The target is a thioredoxin from Ignavibacteria: MKFLLLLIMLFPWFLFSQAKNKIIEDQNSEPMLIGYCTREAFRDSVFASWFNPEYESYEPDSSAIEMLKERLSDARFAKQVEIIIVMGSWCDDSRMHVPHLYKILDLINYPTNEITLIAVNEDKKTEGDEIKDLAIELVPTIIFYLPALPAGRDDSELGRIVEMPGKSLEEDMFLVISR

The starting design is a 65-residue minibinder with two helices: NEEWERFRPEMMRFFEAAERLAGELIREAGSEEEGEEIEIEFLDFAKKFRRQMRYARVEFSKRAQ

In silico complex, binder last:
């Protein structure tokens, strides 16, 4: 009964297609992404010009890739974990590490259409509440979540990688999700 | 208008609560031993529902501006 009621309540909102991949001008009148995005945004030639070379050239450490795959072989963990990427399409660090992240996620067979991707302006802001309570100060920021506890305390964040990885991106990702 | 401004916070709280509830359901289902295919499909659906509730909350925040 609870399960069926949840499905019924979801039906109208499941049909909402969100407008994503909005492009506005940055401070230099250059195109930039703002708000919620999908991976498809990087097919636009403006963003593909930096995304594709970095994606193609990145060679992640194979032992770290295998460790990530093993951690995610726990289907219950893999179905619960959520990845939030906050980036600036104007930002050189984002232009490097975001494509590398997608390469890693592809190699470990993570469904990248399940990722929450948020683009911010040069002030690290969006037009709405996309990054509210995420405490974003630097980009890129990659946040790994698990669902909140029933007690109402939000201890769901496993960790985050801010601006630059400490080791490699794939090694830092393993350290975050192995906790 | 003033009716909308009173209604908007209630809707945002509803979406936040639905998001939190979906997270609790995902964690509860994910903690069971390996279950049936229906449980896996439920986890996938609940994760998508949680994301839609977040998107709805954000859309309501924009319309207030």
């Amino acid at each position: 009964m609870k399960f069926l009621l949840l499905l019924i309540m979801l039906f109208p909102w499941f049909l909402f297609s969100q407008a994503k991949n909005k492009i506005i001008e940055d401070q230099n009148s250059e195109p930039m992404l703002i708000g919620y995005c999908t991976r498809e945004a990087f097919r636009d030639s403006v963003f593909a010009s930096w995304f594709n070379p970095e994606y193609e050239s990145y060679e992640p450490d194979s032992s770290a890739i295998e460790m990530l795959k093993e951690r995610l072989s726990d289907a219950r963990f893999a179905k619960q974990v959520e990845i939030i990427i906050v980036m600036g399409s104007w930002c050189d660090d984002s232009r490097m590490h975001v494509p590398h992240l997608y390469k890693i996620l592809d190699l470990i067979n993570y469904p990248t259409n399940e990722i929450t991707l948020i683009a911010v302006n040069e002030d690290k802001k969006t037009e709405g509440d996309e990054i509210k309570d995420l405490a974003i100060e630097l980009v890129p920021t990659i946040i790994f979540y698990l669902p909140a506890l029933p007690a109402g305390r939000d201890d769901s964040e496993l960790g985050r990688i801010v601006e630059m990885p400490g080791k490699s991106l794939e090694e830092d990702m393993f350290l975050v999700i192995s906790r | 208008n003033e009716e909308w401004e009173r209604f908007r916070p209630e809707m945002m709280r509803f979406f936040e609560a639905a998001e939190r509830l979906a997270g609790e359901l995902i964690r509860e289902a994910g903690s069971e031993e390996e279950g049936e295919e229906i449980e896996i499909e439920f986890l996938d659906f609940a994760k998508k529902f949680r994301r839609q509730m977040r998107y709805a909350r954000v859309e309501f925040s924009k319309r207030a501006q």

The site is largely polar. In the starting complex, acidic residues on the binder's second helix meet target Arg76, its arginines pair with target Glu82, and its far end rests on target Tyr36 and the loop from Gly128 to Glu130. The first helix touches target Gln80, Pro147 and Leu149. All complexes here are computer models, and every outcome is predicted from them rather than measured.

## Round 1: Glu24

Changing binder glutamate 24 to serine leaves the design about as likely to bind, by the model. This first-helix glutamate has no lasting partner, and serine only grazes target Ala148. The binder shifts and picks up contacts with target Met9 and Pro12, to no clear benefit. The start remains the working design, the one each new round builds on.

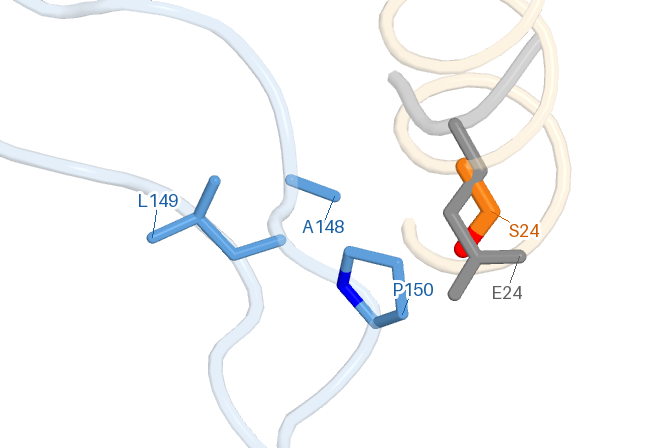
Glutamate 24 (gray) to serine (orange), with target Ala148, Leu149 and Pro150 in blue. Throughout, dashed lines are the polar contacts of just the one model drawn; the text follows the consensus of the predictions, so the two can differ.

## Round 2: Phe42

Phenylalanine 42 to alanine, in the second helix, makes little difference to the predicted chance of binding. Neither side chain holds a contact with the target. The binder moves, gaining contacts with target Met9 and Phe16 while losing others at Arg76, Asp129 and Pro147, and these changes may cancel. Phenylalanine stays.

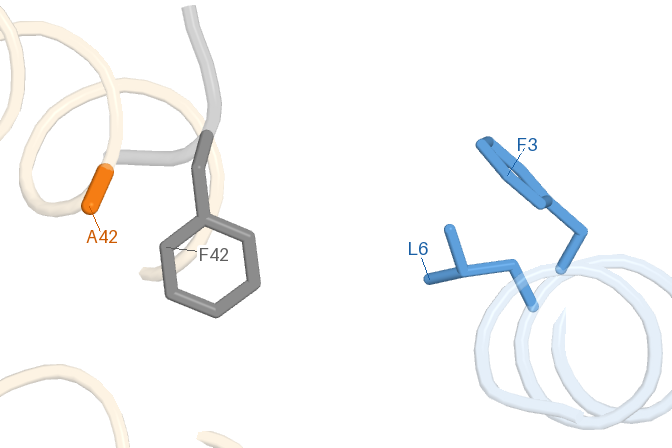
Phenylalanine 42 to alanine, with target Phe3 and Leu6.

## Round 3: Lys62

Lysine 62 to leucine makes the design far more likely to bind, by the model. Near the end of the second helix, lysine lies against target Gly128 and forms a salt bridge with Glu130. Leucine gives up the bridge and rests on target Glu127 and Gly128.

The whole binder also repositions. Its Phe7 meets target Phe16, and its Phe14 and Ala18 meet target Leu7, while its Ile26 and Arg27 leave target Pro147. The gain may owe as much to this new hydrophobic packing as to the leucine's own contacts. Leu62 enters the working design.

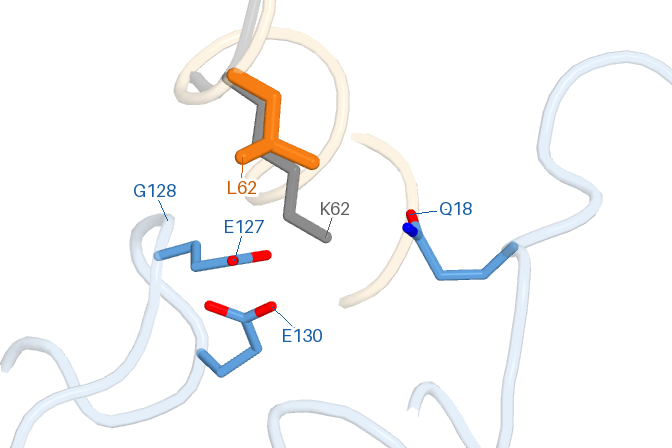
Lysine 62 to leucine, with target Gln18, Glu127, Gly128 and Glu130.

## Round 4: Ile38

With isoleucine 38 to tyrosine, the model finds binding far less likely. The second-helix isoleucine sits against target Met1, and a larger ring with a polar hydroxyl may not fit there. The variant cannot be placed reliably on the target, so this explanation is tentative. Ile38 is retained.

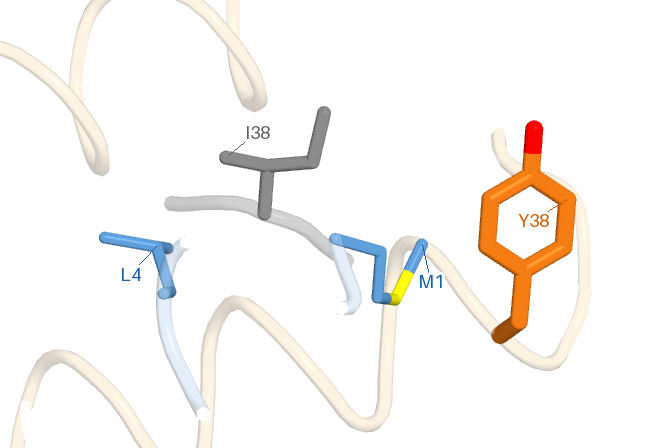
Isoleucine 38 to tyrosine, overlaid on the working design's pose, with target Met1 and Leu4.

## Round 5: Arg50

Arginine 50 to methionine leaves the design far less likely to bind in the model. From the middle of the second helix, arginine pairs with target Glu82 and leans on Pro147. Methionine is long but uncharged, so losing the salt bridge is a plausible cause, although the variant yields no trustworthy complex to inspect. Arginine stays.

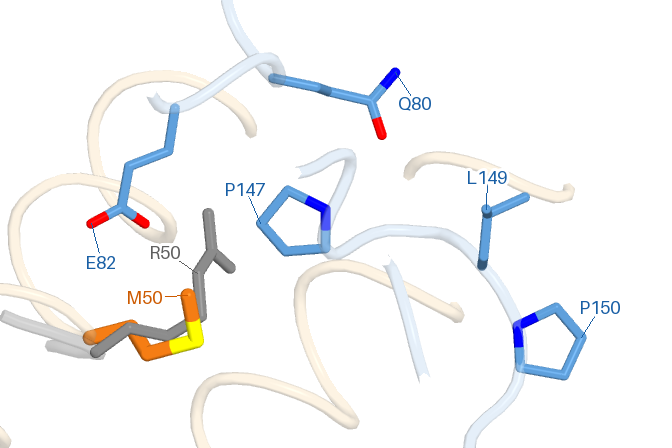
Arginine 50 to methionine, with target Gln80, Glu82, Pro147, Leu149 and Pro150.

## Round 6: Phe7

Phenylalanine 7 to lysine leaves the modelled likelihood of binding about level. The first-helix ring lies against target Phe16, whereas lysine finds no regular partner. That aromatic contact appears dispensable, or perhaps new contacts elsewhere with target Lys79 and Lys132 offset its loss. The replacement is not kept.

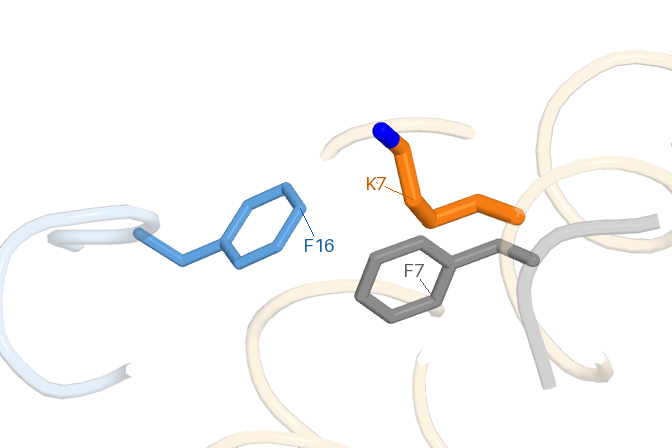
Phenylalanine 7 to lysine, with target Phe16.

## Round 7: Glu37

After glutamate 37 to aspartate, predicted binding is about as likely as before. Neither residue engages the target from this second-helix position, so shortening the side chain while keeping its charge probably disturbs little. The working design is unchanged.

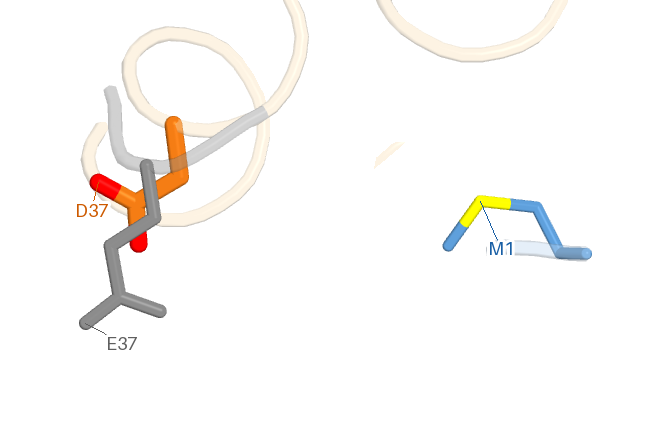
Glutamate 37 to aspartate, with target Met1.

## Round 8: Glu59

Glutamate 59 to leucine has no clear effect on the modelled chance of binding. Glutamate, late in the second helix, only brushes target Gln18, and leucine settles on no target surface. Added contacts elsewhere with target Pro150 and Lys79 bring no evident advantage, and Glu59 remains.

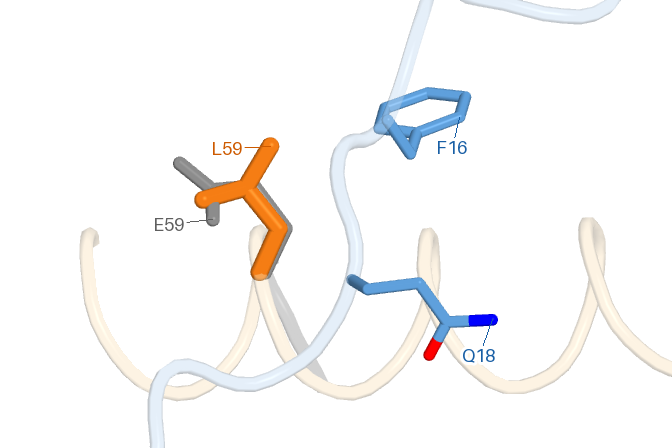
Glutamate 59 to leucine, with target Phe16 and Gln18.

## Round 9: Met11 and Gln52

Methionine 11 to phenylalanine and glutamine 52 to asparagine together leave the design about as likely to bind, by the model. On the first helix, the new ring nestles against target Phe11 and Phe16, where methionine only skims the former. On the second, the shorter asparagine keeps target Trp13 but loses target Phe11. Some hydrophobic packing disappears elsewhere, so gains and losses may balance. Neither replacement is kept.

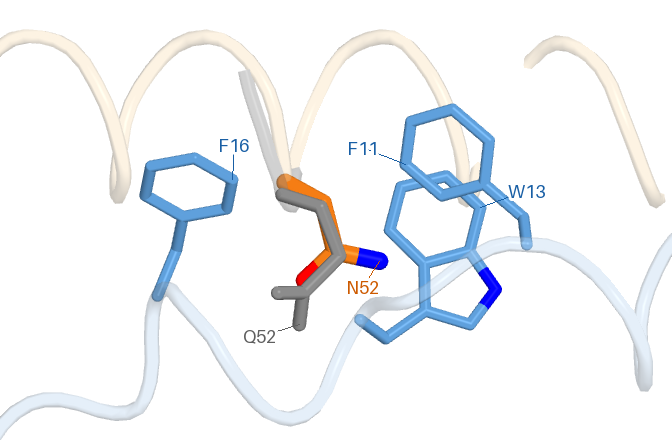
Glutamine 52 to asparagine, with target Phe11, Trp13 and Phe16.

## Round 10: Lys47

Lysine 47 to arginine makes binding more likely, by the model. This second-helix lysine already hydrogen-bonds to the backbone of target Ala78 and Val81 and forms a salt bridge with Glu114. Arginine preserves these and adds hydrogen bonds to target Tyr110 and the backbone of Lys79.

Its broad guanidinium group can serve more acceptors than lysine's amine, which probably outweighs the nearby positive charge of target Lys79. Binder Lys48 also gains a salt bridge with target Glu114, though binder Arg57 loses one with target Asp133. Arg47 joins Leu62 in the working design.

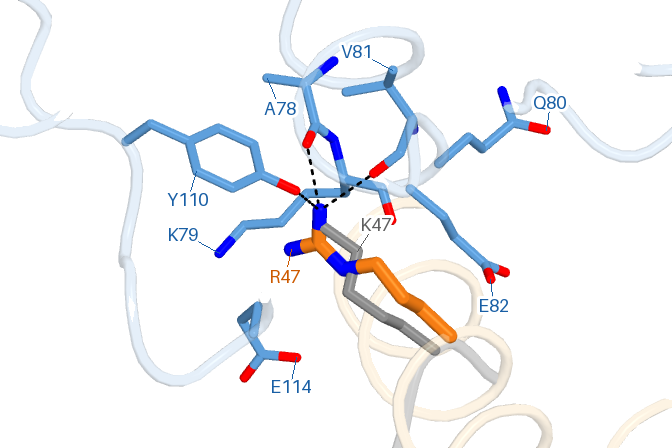
Lysine 47 to arginine, with target Ala78 through Glu82, Tyr110 and Glu114.

## Round 11: Glu34 and Glu41

Pairing glutamate 34 to phenylalanine with glutamate 41 to tyrosine scarcely alters the predicted likelihood of binding. Both lie in the second helix, where position 34 has no lasting target contact in either form. Tyr41 trades faint contacts with target Met1 and Leu5 for packing against Met9, while binder Ser61 loses a hydrogen bond to target Asp129. Both glutamates stay.

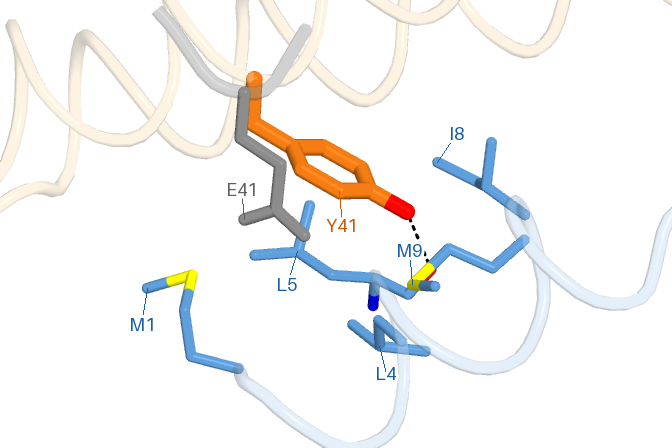
Glutamate 41 to tyrosine, with target Met1, Leu4, Leu5, Ile8 and Met9.

## Round 12: Arg47 and Gln65

With arginine 47 to methionine and glutamine 65 to methionine, the design is less likely to bind, by the model. Met47 lies against target Gln80, Glu82 and Pro147, but cannot reproduce arginine's hydrogen bonds or salt bridge. At the binder's tip, residue 65 only grazes target Glu127 before and after. Position 47 is therefore the likelier cause, although the pair does not isolate it. Both replacements are dropped.

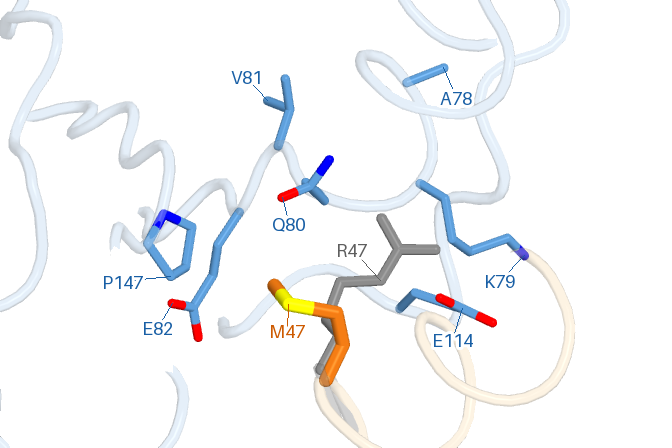
Arginine 47 to methionine, with target Ala78 through Glu82, Glu114 and Pro147.

## Round 13: Glu36

Glutamate 36 to aspartate gives a design that the model finds about equally likely to bind. Early in the second helix, either acid forms a salt bridge with target Arg76, though only glutamate also packs against it. Charge may matter more than length here. Glu36 is retained.

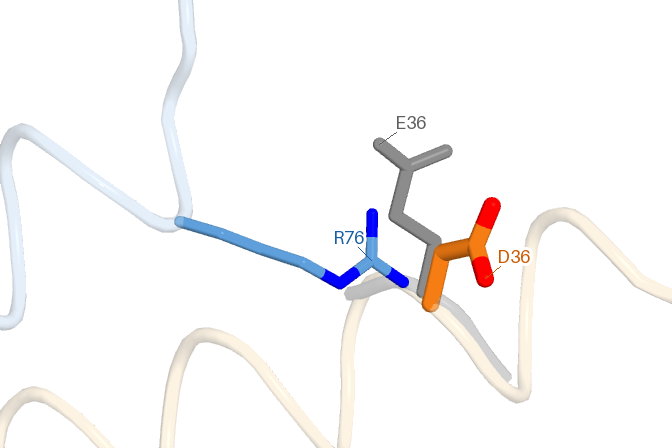
Glutamate 36 to aspartate, with target Arg76.

## Round 14: Tyr55

Tyrosine 55 to proline makes predicted binding far less likely. The ring covers target Ser17, Gln18 and Tyr36, while proline hardly reaches the latter two. Proline also lacks the backbone NH that a helix uses for hydrogen bonding and may distort the second helix. Consistent with that, binder Arg51, Arg57 and Val58 all lose contacts. Lost packing and backbone strain could both contribute, and Tyr55 stays.

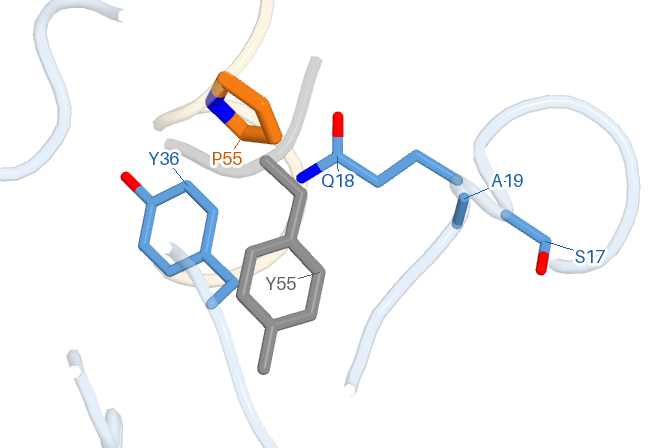
Tyrosine 55 to proline, with target Ser17, Gln18, Ala19 and Tyr36.

## Round 15: Arg54 and Val58

Arginine 54 to tyrosine together with valine 58 to alanine makes the design more likely to bind, by the model. Arg54 forms a salt bridge with target Glu82 and a hydrogen bond with Thr116, whereas Tyr54 lies against target Arg153. One helical turn along, Ala58 keeps valine's packing against target Tyr36 and Glu130 and adds a backbone hydrogen bond to target Asp129.

The smaller side chain may let the helix approach that loop more closely, and aromatic rings often pair well with arginine, but neither replacement can be credited alone. Both are carried forward.

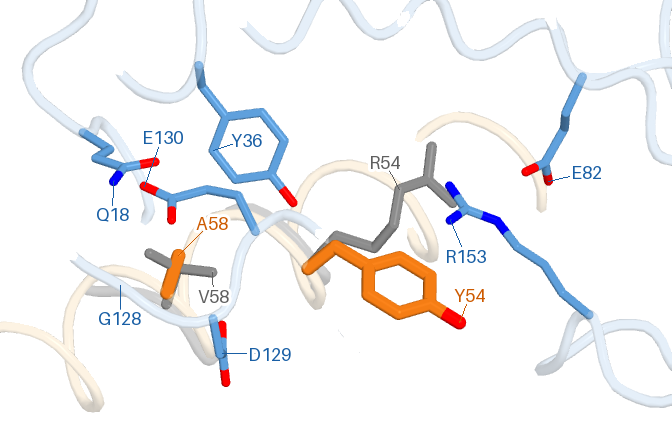
Arginine 54 to tyrosine and valine 58 to alanine, with target Tyr36, Glu82, Asp129, Glu130 and Arg153.

## What the predictions favor

The best design overall carries Arg47, Tyr54, Ala58 and Leu62, and is far more likely to bind than the start, by the model: NEEWERFRPEMMRFFEAAERLAGELIREAGSEEEGEEIEIEFLDFARKFRRQMYYARAEFSLRAQ

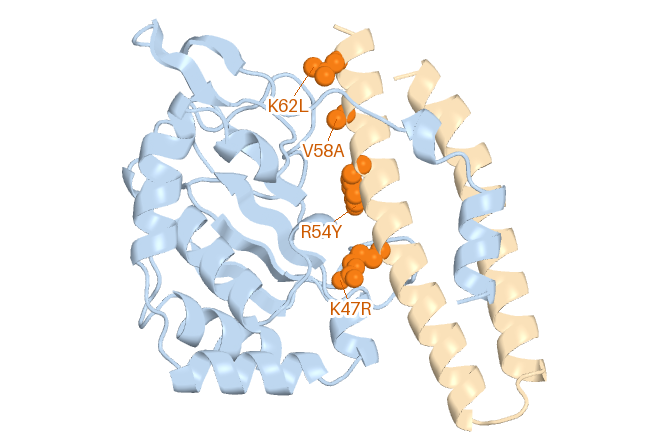
The final complex, with the target pale blue, the binder pale orange and the side chains that differ from the start as orange spheres.

The predictions favor an unbroken second helix with positive side chains at its center. Arginine suits binder position 47, where it reaches target Tyr110, Glu114 and the backbone around Lys79, and position 50, where it pairs with target Glu82. Binder Lys48 and Arg51 also meet target Glu114, while acids at binder positions 36 and 39 face target Arg76.

Farther along the binder, the model prefers uncharged packing: tyrosine at 55, tyrosine at 54 combined with alanine at 58, and leucine at 62 against target Glu127 and Gly128. Hydrophobic residues on the first helix cover target Phe3, Phe11 and Phe16, though the ring at binder position 7 appears optional.

The predictions argue against methionine at 50 and probably at 47, a bulky tyrosine in place of Ile38, and proline at 55. Replacements at binder positions with little target contact, such as 24, 37, 42 and 59, offer no predicted gain.